Biochemist: The target is a GIY-YIG nuclease family protein from a Patescibacteria bacterium: MYFVYLLKLVNRKIYTGSTPDIKHRIKEHKLGKCKATKDFRPVKLIWCCIFPKRLQARRFENYLKTGSGQAFRNKRLICN

The starting antibody Fv, numbered sequentially along each chain, is: VH: EVQLVESGGGLVQPGGSLRLSCATSGYSINDGLAHWMRQAPGKGLEWVAGIDLDDDDISYADSVKGRFTISVDKSKNTLYLQMNSLRAEDTAVYYCARIIVRKYGGKEKVSFVWGQGTLVTVSS VL: DIQMTQSPSSLSASVGDRVTITCRASQDVYGNLNWYQQKPGKAPKLLIYYADKLQSGVPSRFSGSGSGTDYTLTISSLQPEDFATYYCQQYDWTTSTFGAGTKVEIK

Folding the sequences together gives this model.
């Protein structure tokens, strides 16, 4: 099982990632071990989903990083 | 330069109400995290309330929960603390504080900004 | 709720001394910890953020260290202007907790 997740950062940006182990990965972000997020801690897990295959998770992660994917996430995945 | 200016402090009787304001200049109140802190005379710093300005997620210290309300008026670039059912132990200097993000040389850095405080005195 | 236990509550030291102040959190705070200096009648001044990063304009004699639940502020060579009260602060999104403070007095 592979997770795709969204983290809210203090700079208002949303970080998109994928991982087989969501608890371990979020802990790494919190510990400042992740270059993309370490300078904008604390971090907040705001959404995730699960795929049975790694390639499915990677494809969705990559989609969410595109312009259309960001529009989709803002309208459908993040309830503000 | 980002500045936070608190106002609305004063003398009030126990059981009374008071609204504090924190006007922000040099930065939008549309994002980031904002807090109210206080310091009773001769005592240490105490966190009072915090708000996520993007989604209105709010937390309160147990000592003020149910009595104080944090809010924001984005059109006035101002953070508020409505204080009801005031007690003598609420006597303190109240500070607003912001966690903001500014660019330095194309890189974003987090800044922690405090106001200079406003005195609230609750006494008979 | 996270509790911050700061020690000592006060200390006296001479100019030039190495001063160490500690904070212990009731649970892991992941280095989301600030150190402040406060002089009477003034708002707190940020010294250290993310446990070990020196704020711009703060003298290099100030340093921070620690991880997990245990954090330390060090002043390597105490100066007369360092007479103040020092606070640690943990923060986690919309919540925060301060230590009780350490008053540093110059002998």
């Amino acid at each position: 099982m592979y997770f795709v997740y969204l983290l809210k950062l203090v700079n208002r940006k949303i970080y998109t990632g994928s991982t087989p182990d969501i608890k371990h990965r979020i802990k790494e972000h919190k510990l400042g071990k992740c270059k993309a997020t370490k300078d904008f801690r604390p971090v907040k897990l705001i959404w995730c989903c699960i795929f049975p295959k790694r390639l499915q998770a990677r494809r969705f992660e990559n989609y969410l990083k595109t312009g259309s994917g960001q529009a989709f996430r803002n309208k459908r995945l993040i309830c503000n | 330069e980002v500045q936070l200016v608190e106002s609305g402090g004063g003398l009030v009787q126990p059981g009374g109400s008071l609204r504090l304001s924190c006007a922000t200049s040099g930065y939008s109140i549309n994002d980031g995290l904002a807090h109210w802190m206080r310091q009773a005379p001769g005592k240490g710093l105490e966190w009072v309330a915090g708000i996520d300005l993007d989604d209105d997620d709010i937390s309160y210290a147990d000592s003020v929960k149910g009595r104080f309300t944090i809010s924001v008026d984005k059109s006035k670039n101002t953070l508020y603390l409505q204080m009801n059912s005031l007690r003598a132990e609420d006597t303190a200097v109240y500070y607003c504080a912001r966690i903001i993000v500014r660019k330095y040389g194309g890189k974003e850095k987090v800044s922690f900004v405090w106001g200079q405080g406003t005195l609230v005195t609750v006494s008979s | 709720d996270i509790q911050m236990t700061q020690s000592p509550s006060s200390l006296s030291a001479s100019v030039g001394d190495r001063v160490t102040i500690t904070c212990r959190a009731s649970q892991d705070v992941y280095g989301n910890l600030n150190w402040y200096q406060q002089k009477p009648g003034k708002a707190p001044k940020l010294l250290i953020y993310y446990a070990d990063k020196l704020q711009s304009g703060v003298p290099s004699r100030f340093s921070g260290s620690g991880s997990g639940t245990d954090y330390t502020l060090t002043i390597s060579s105490l100066q007369p202007e360092d007479f103040a009260t020092y606070y640690c602060q943990q923060y986690d999104w919309t919540t925060s907790t301060f230590g009780a403070g350490t008053k540093v007095e110059i002998k």

Structural biologist: All structures and binding outcomes here are computed, not measured.

Biochemist: The first variant combines heavy N30S and E108P with light Y30D and Y91R. Heavy N30 has no steady contact, while heavy E108 hydrogen-bonds to target N11 and meets F40. Light Y30 lies against target K27, K30 and L31, and light Y91 against target P42. Is affinity left intact?

Structural biologist: No, predicted affinity drops sharply. No reliable pose emerges, so contacts cannot assign blame. Only improvements carry forward, so the start remains the parent sequence.

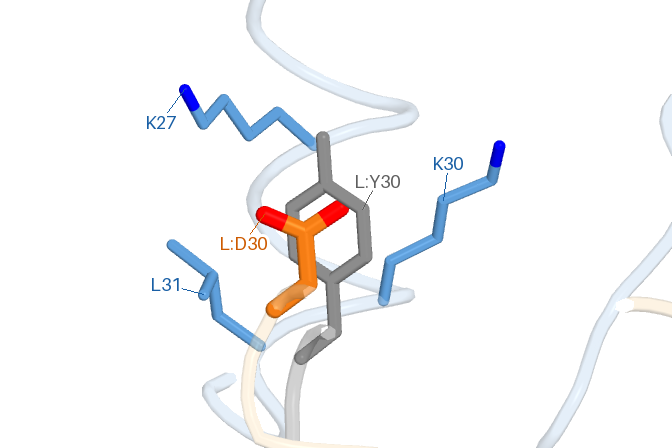
Light Y30D is shown with the old side chain gray, the new orange, and target K27, K30 and L31 blue. Dashes in these pictures mark polar contacts in a single prediction; some don't hold up in repeat predictions, and the text doesn't count them.

Biochemist: Light Y50, in CDR-L2, rests against target D39 and R41 and hydrogen-bonds to the R41 backbone. Would light Y50Q with heavy E108L make a stronger or weaker binder?

Structural biologist: Weaker, by prediction. Light Q50 only grazes target R41. Heavy L108 meets target D39 and F40 without bonding to N11, and heavy V110 loses target F40. Either lost hydrogen bond could matter.

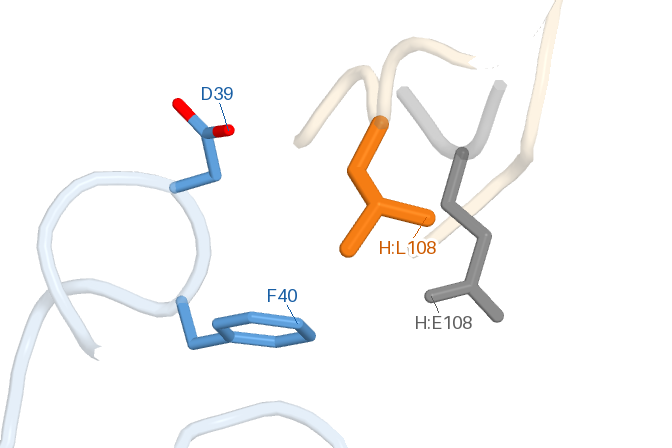
Heavy E108L appears by target D39 and F40, with the old binder overlaid on the new pose.

Biochemist: Light N32, in CDR-L1, skims target R41 and P42, while light S96 has no steady contact. Would light N32V with S96W bind better or worse than the parent sequence?

Structural biologist: Better, as modelled, and both mutations carry forward. Light V32 brushes target K30, R41 and P42, and light W96 finds no lasting partner, so contacts don't explain the gain.

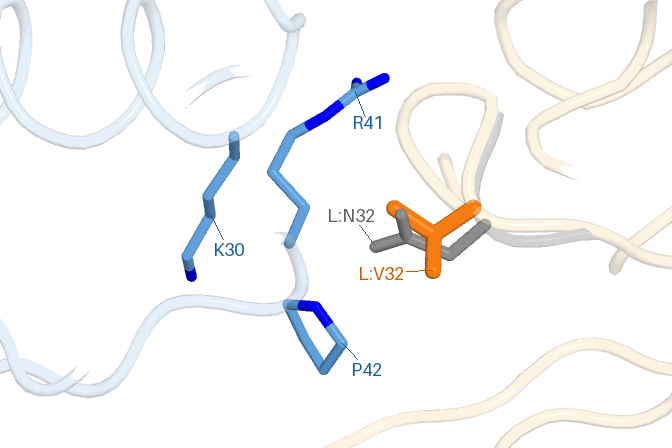
Light N32V is shown with target K30, R41 and P42.

Biochemist: Next come heavy I29L, I99L, I100L and Y104I. Of these positions, only heavy I99 in CDR-H3 reaches the target, grazing V10. Does affinity stay the same?

Structural biologist: No, predicted affinity actually increases, and all four are kept. Heavy L99 settles against target V10, although heavy D57 loses its salt bridge to target K44. Better hydrophobic fit may help, but no mutation is isolated.

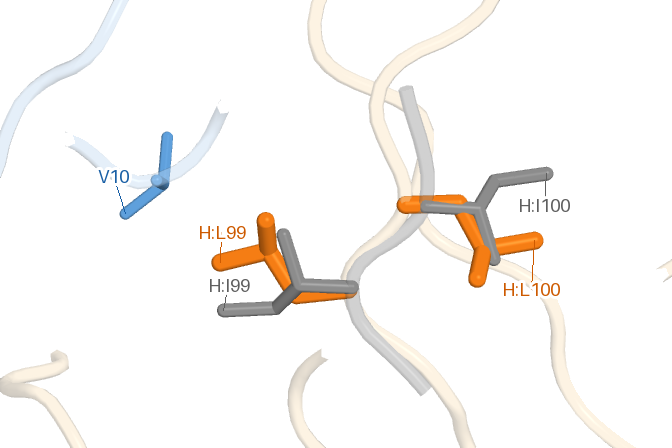
Heavy I99L and I100L are shown with target V10.

Biochemist: Light W93, in CDR-L3, spans target K8, L9, V10, P42, V43 and K44. Would light W93V be stronger or weaker?

Structural biologist: Much weaker, in the prediction. Valine keeps only target P42 and K44, and is probably too small to cover the surface the indole does.

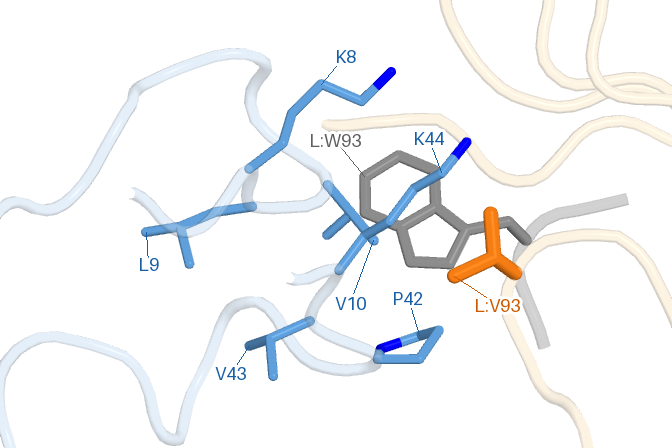
Light W93V is shown among target K8, L9, V10, P42, V43 and K44.

Biochemist: Consider heavy L99A with light Y30F, Y50F and D92L. Heavy L99 meets target V10, both tyrosines now hydrogen-bond to target R41, and light D92 skims target P42. Better or worse than the parent sequence?

Structural biologist: Far worse, as computed, with no trustworthy pose. Lost leucine bulk or tyrosine hydroxyls might contribute, but the effects cannot be separated.

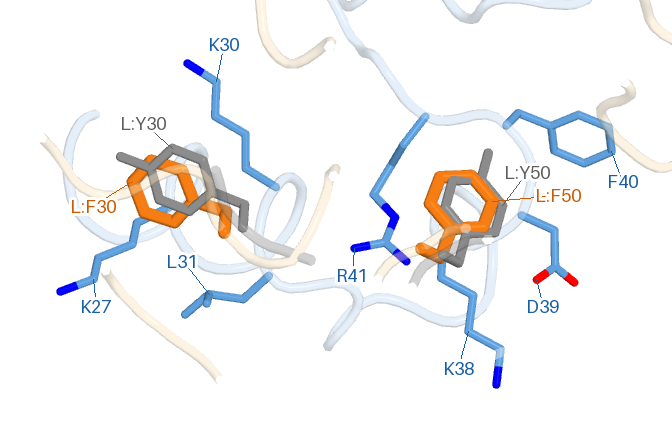
Light Y30F and Y50F appear with target residues including K27, K30, L31, D39 and R41.

Biochemist: Heavy D31, in CDR-H1, forms a salt bridge with target R12, and light W93 covers its broad patch. Do heavy D31Q and light W93L leave affinity intact?

Structural biologist: No, expected affinity falls steeply. Heavy Q31 hydrogen-bonds to target R12, while light L93 retains only target V10, P42 and K44. Given the valine result, I suspect the missing indole.

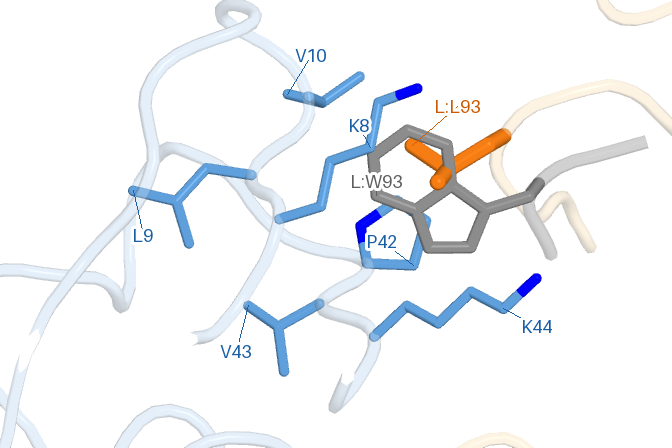
Light W93L is shown among target K8, L9, V10, P42, V43 and K44.

Biochemist: Now take heavy D55T and K107R with light Y50H and W93R. Heavy D55 pairs with target K44, heavy K107 grazes target D39, and both aromatics sit as described. Stronger or weaker?

Structural biologist: Much weaker, by prediction. Light R93 and heavy R107 have no steady contacts, and heavy T55 meets target K8 without a salt bridge. Light H50 still bonds to the target R41 backbone. Arginine plausibly suits the tryptophan's lysine-flanked patch poorly, though it isn't isolated.

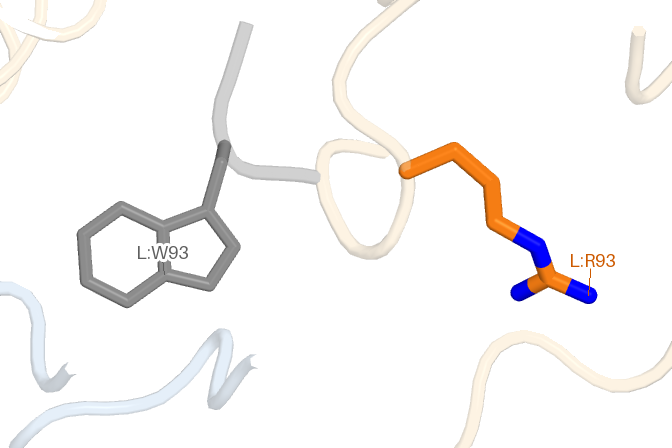
Light W93R is shown with the old binder overlaid on the new pose and no target residue near enough to draw.

Biochemist: Light V32 only brushes target K30, R41 and P42. Would light V32L bind better or worse?

Structural biologist: Better, as modelled, and it joins the parent sequence. Leucine presses against target R41 and P42, and heavy L99 also gains target P42. The longer side chain probably fills spare room, outweighing hydrogen bonds lost elsewhere.

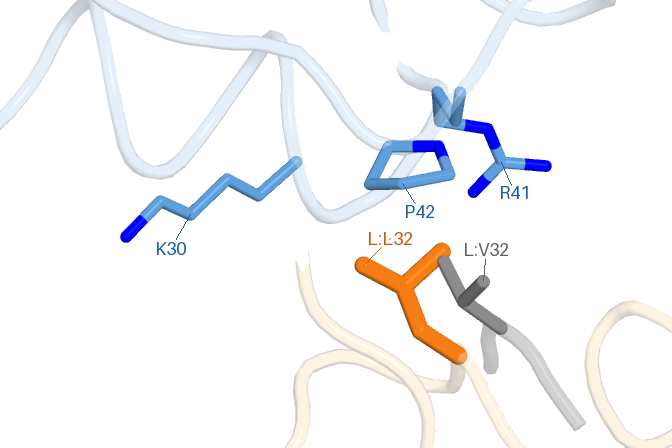
Light V32L is shown with target K30, R41 and P42.

Biochemist: Light Y30 lies along the target helix at K27, K30 and L31, and light W93 holds its patch. Does affinity survive light Y30D with W93Y?

Structural biologist: No, predicted affinity drops greatly. Light D30 forms a salt bridge with target K27 but loses L31. Light Y93 hydrogen-bonds to the target L9 backbone but loses V10. The new polar contacts apparently cannot replace the lost packing, though either mutation could dominate.

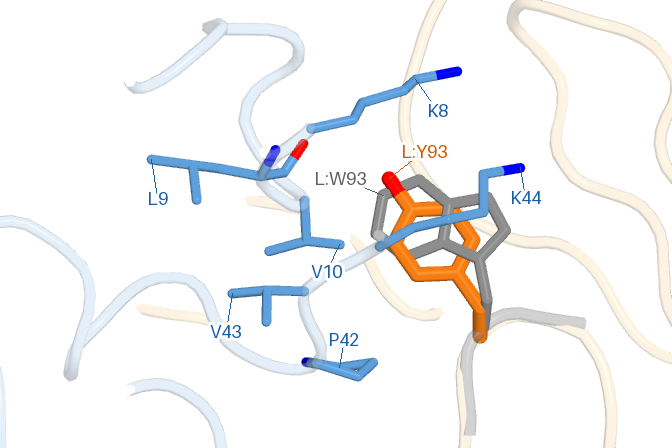
Light W93Y is shown among target K8, L9, V10, P42, V43 and K44.

Biochemist: Light Y91, in CDR-L3, rests against target P42. Would you call light Y91G stronger or weaker?

Structural biologist: Weaker, as computed. Glycine hardly reaches the proline, which likely favors an aromatic face beside its ring.

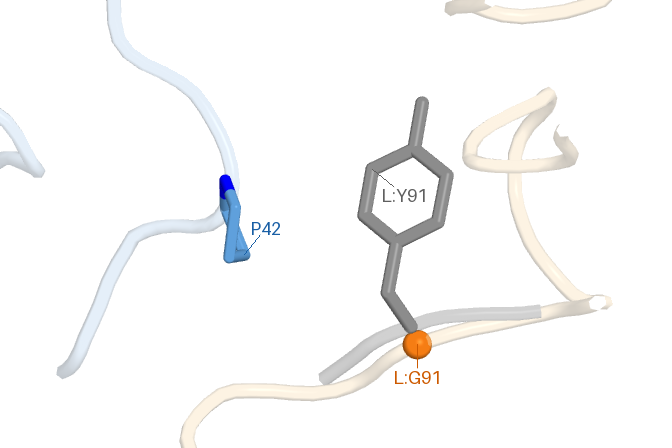
Light Y91G is shown with target P42.

Biochemist: Heavy D55, in CDR-H2, now bridges target K8 and K44, while light D92 skims target P42. Is heavy D55L with light D92I better or worse than the parent sequence?

Structural biologist: Far worse, in the prediction. Heavy L55 meets target K8 but forfeits both salt bridges. Light I92 grazes target P42 and V43, and light W93 loses target L9 and V10. Both lost charge pairing and disturbed packing may contribute.

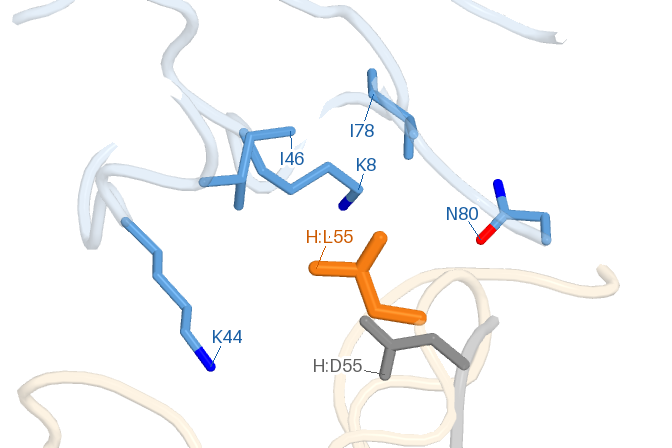
Heavy D55L appears with target residues including K8 and K44.

Biochemist: Heavy L33, in CDR-H1, just reaches target V10. Does heavy L33W leave affinity intact?

Structural biologist: No, modelled affinity drops, even though tryptophan lies against target V10 and P42. The contacts don't explain the loss.

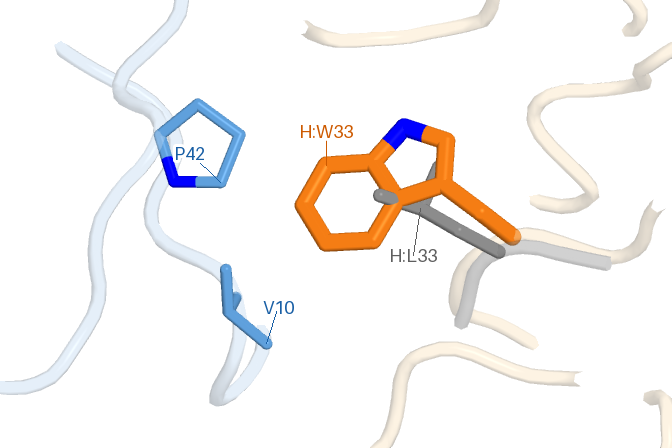
Heavy L33W is shown with target V10 and P42.

Biochemist: Heavy V110, in CDR-H3, brushes target D39, F40 and R41. Would heavy V110R be stronger or weaker?

Structural biologist: Weaker, by prediction. Arginine meets target V10 and bonds to the R41 backbone, but heavy D54 loses a salt bridge to target R12. Burying positive charge against this basic surface may be costly.

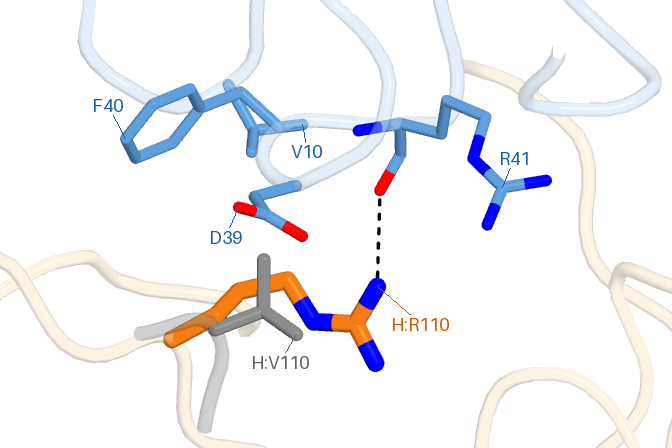
Heavy V110R is shown with target V10, D39, F40 and R41.

Biochemist: Heavy D31 still pairs with target R12. Would heavy D31R bind better or worse?

Structural biologist: Neither; predicted binding is about the same, and the parent sequence stays. Arginine lies against target R12 despite their like charges, suggesting this salt bridge contributes little.

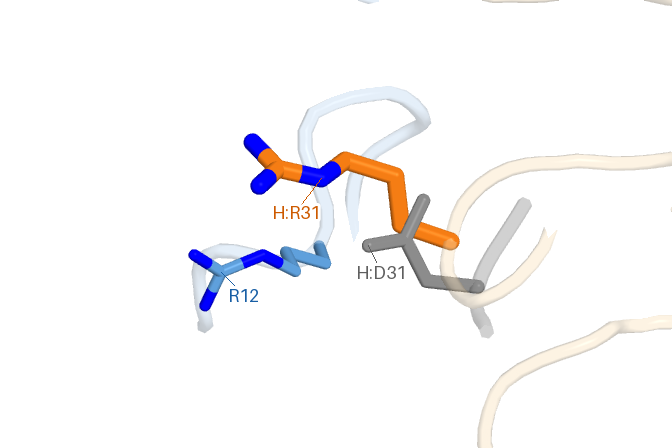
Heavy D31R is shown with target R12.

Biochemist: Which design is best overall?

Structural biologist: The one carrying heavy I29L, I99L, I100L and Y104I with light N32L and S96W, predicted to bind far better than the start, with a confidently modelled interface: VH: EVQLVESGGGLVQPGGSLRLSCATSGYSLNDGLAHWMRQAPGKGLEWVAGIDLDDDDISYADSVKGRFTISVDKSKNTLYLQMNSLRAEDTAVYYCARLLVRKIGGKEKVSFVWGQGTLVTVSS VL: DIQMTQSPSSLSASVGDRVTITCRASQDVYGLLNWYQQKPGKAPKLLIYYADKLQSGVPSRFSGSGSGTDYTLTISSLQPEDFATYYCQQYDWTTWTFGAGTKVEIK

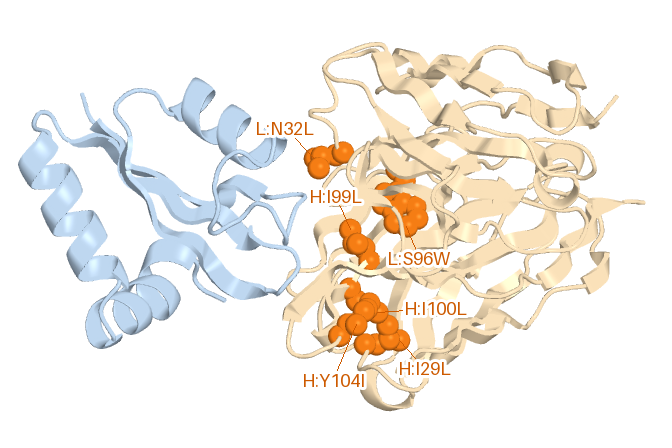
The final complex shows the target pale blue, the binder pale orange, and side chains differing from the start as orange spheres.

Biochemist: What does this target want from a binder?

Structural biologist: The predictions favor close hydrophobic packing around target V10 and P42, with tryptophan at light 93 above all, tyrosine at light 91 and leucine at light 32. On the weaker evidence of combined mutations, they also favor leucine at heavy 99, tyrosines at light 30 and 50, and aspartate at heavy 55, part of an acidic loop facing target K8 and K44. Heavy 31 tolerates charge reversal. The predictions disfavor shrinking light 91 or 93, tryptophan at heavy 33 and arginine at heavy 110, even though those last two add contacts.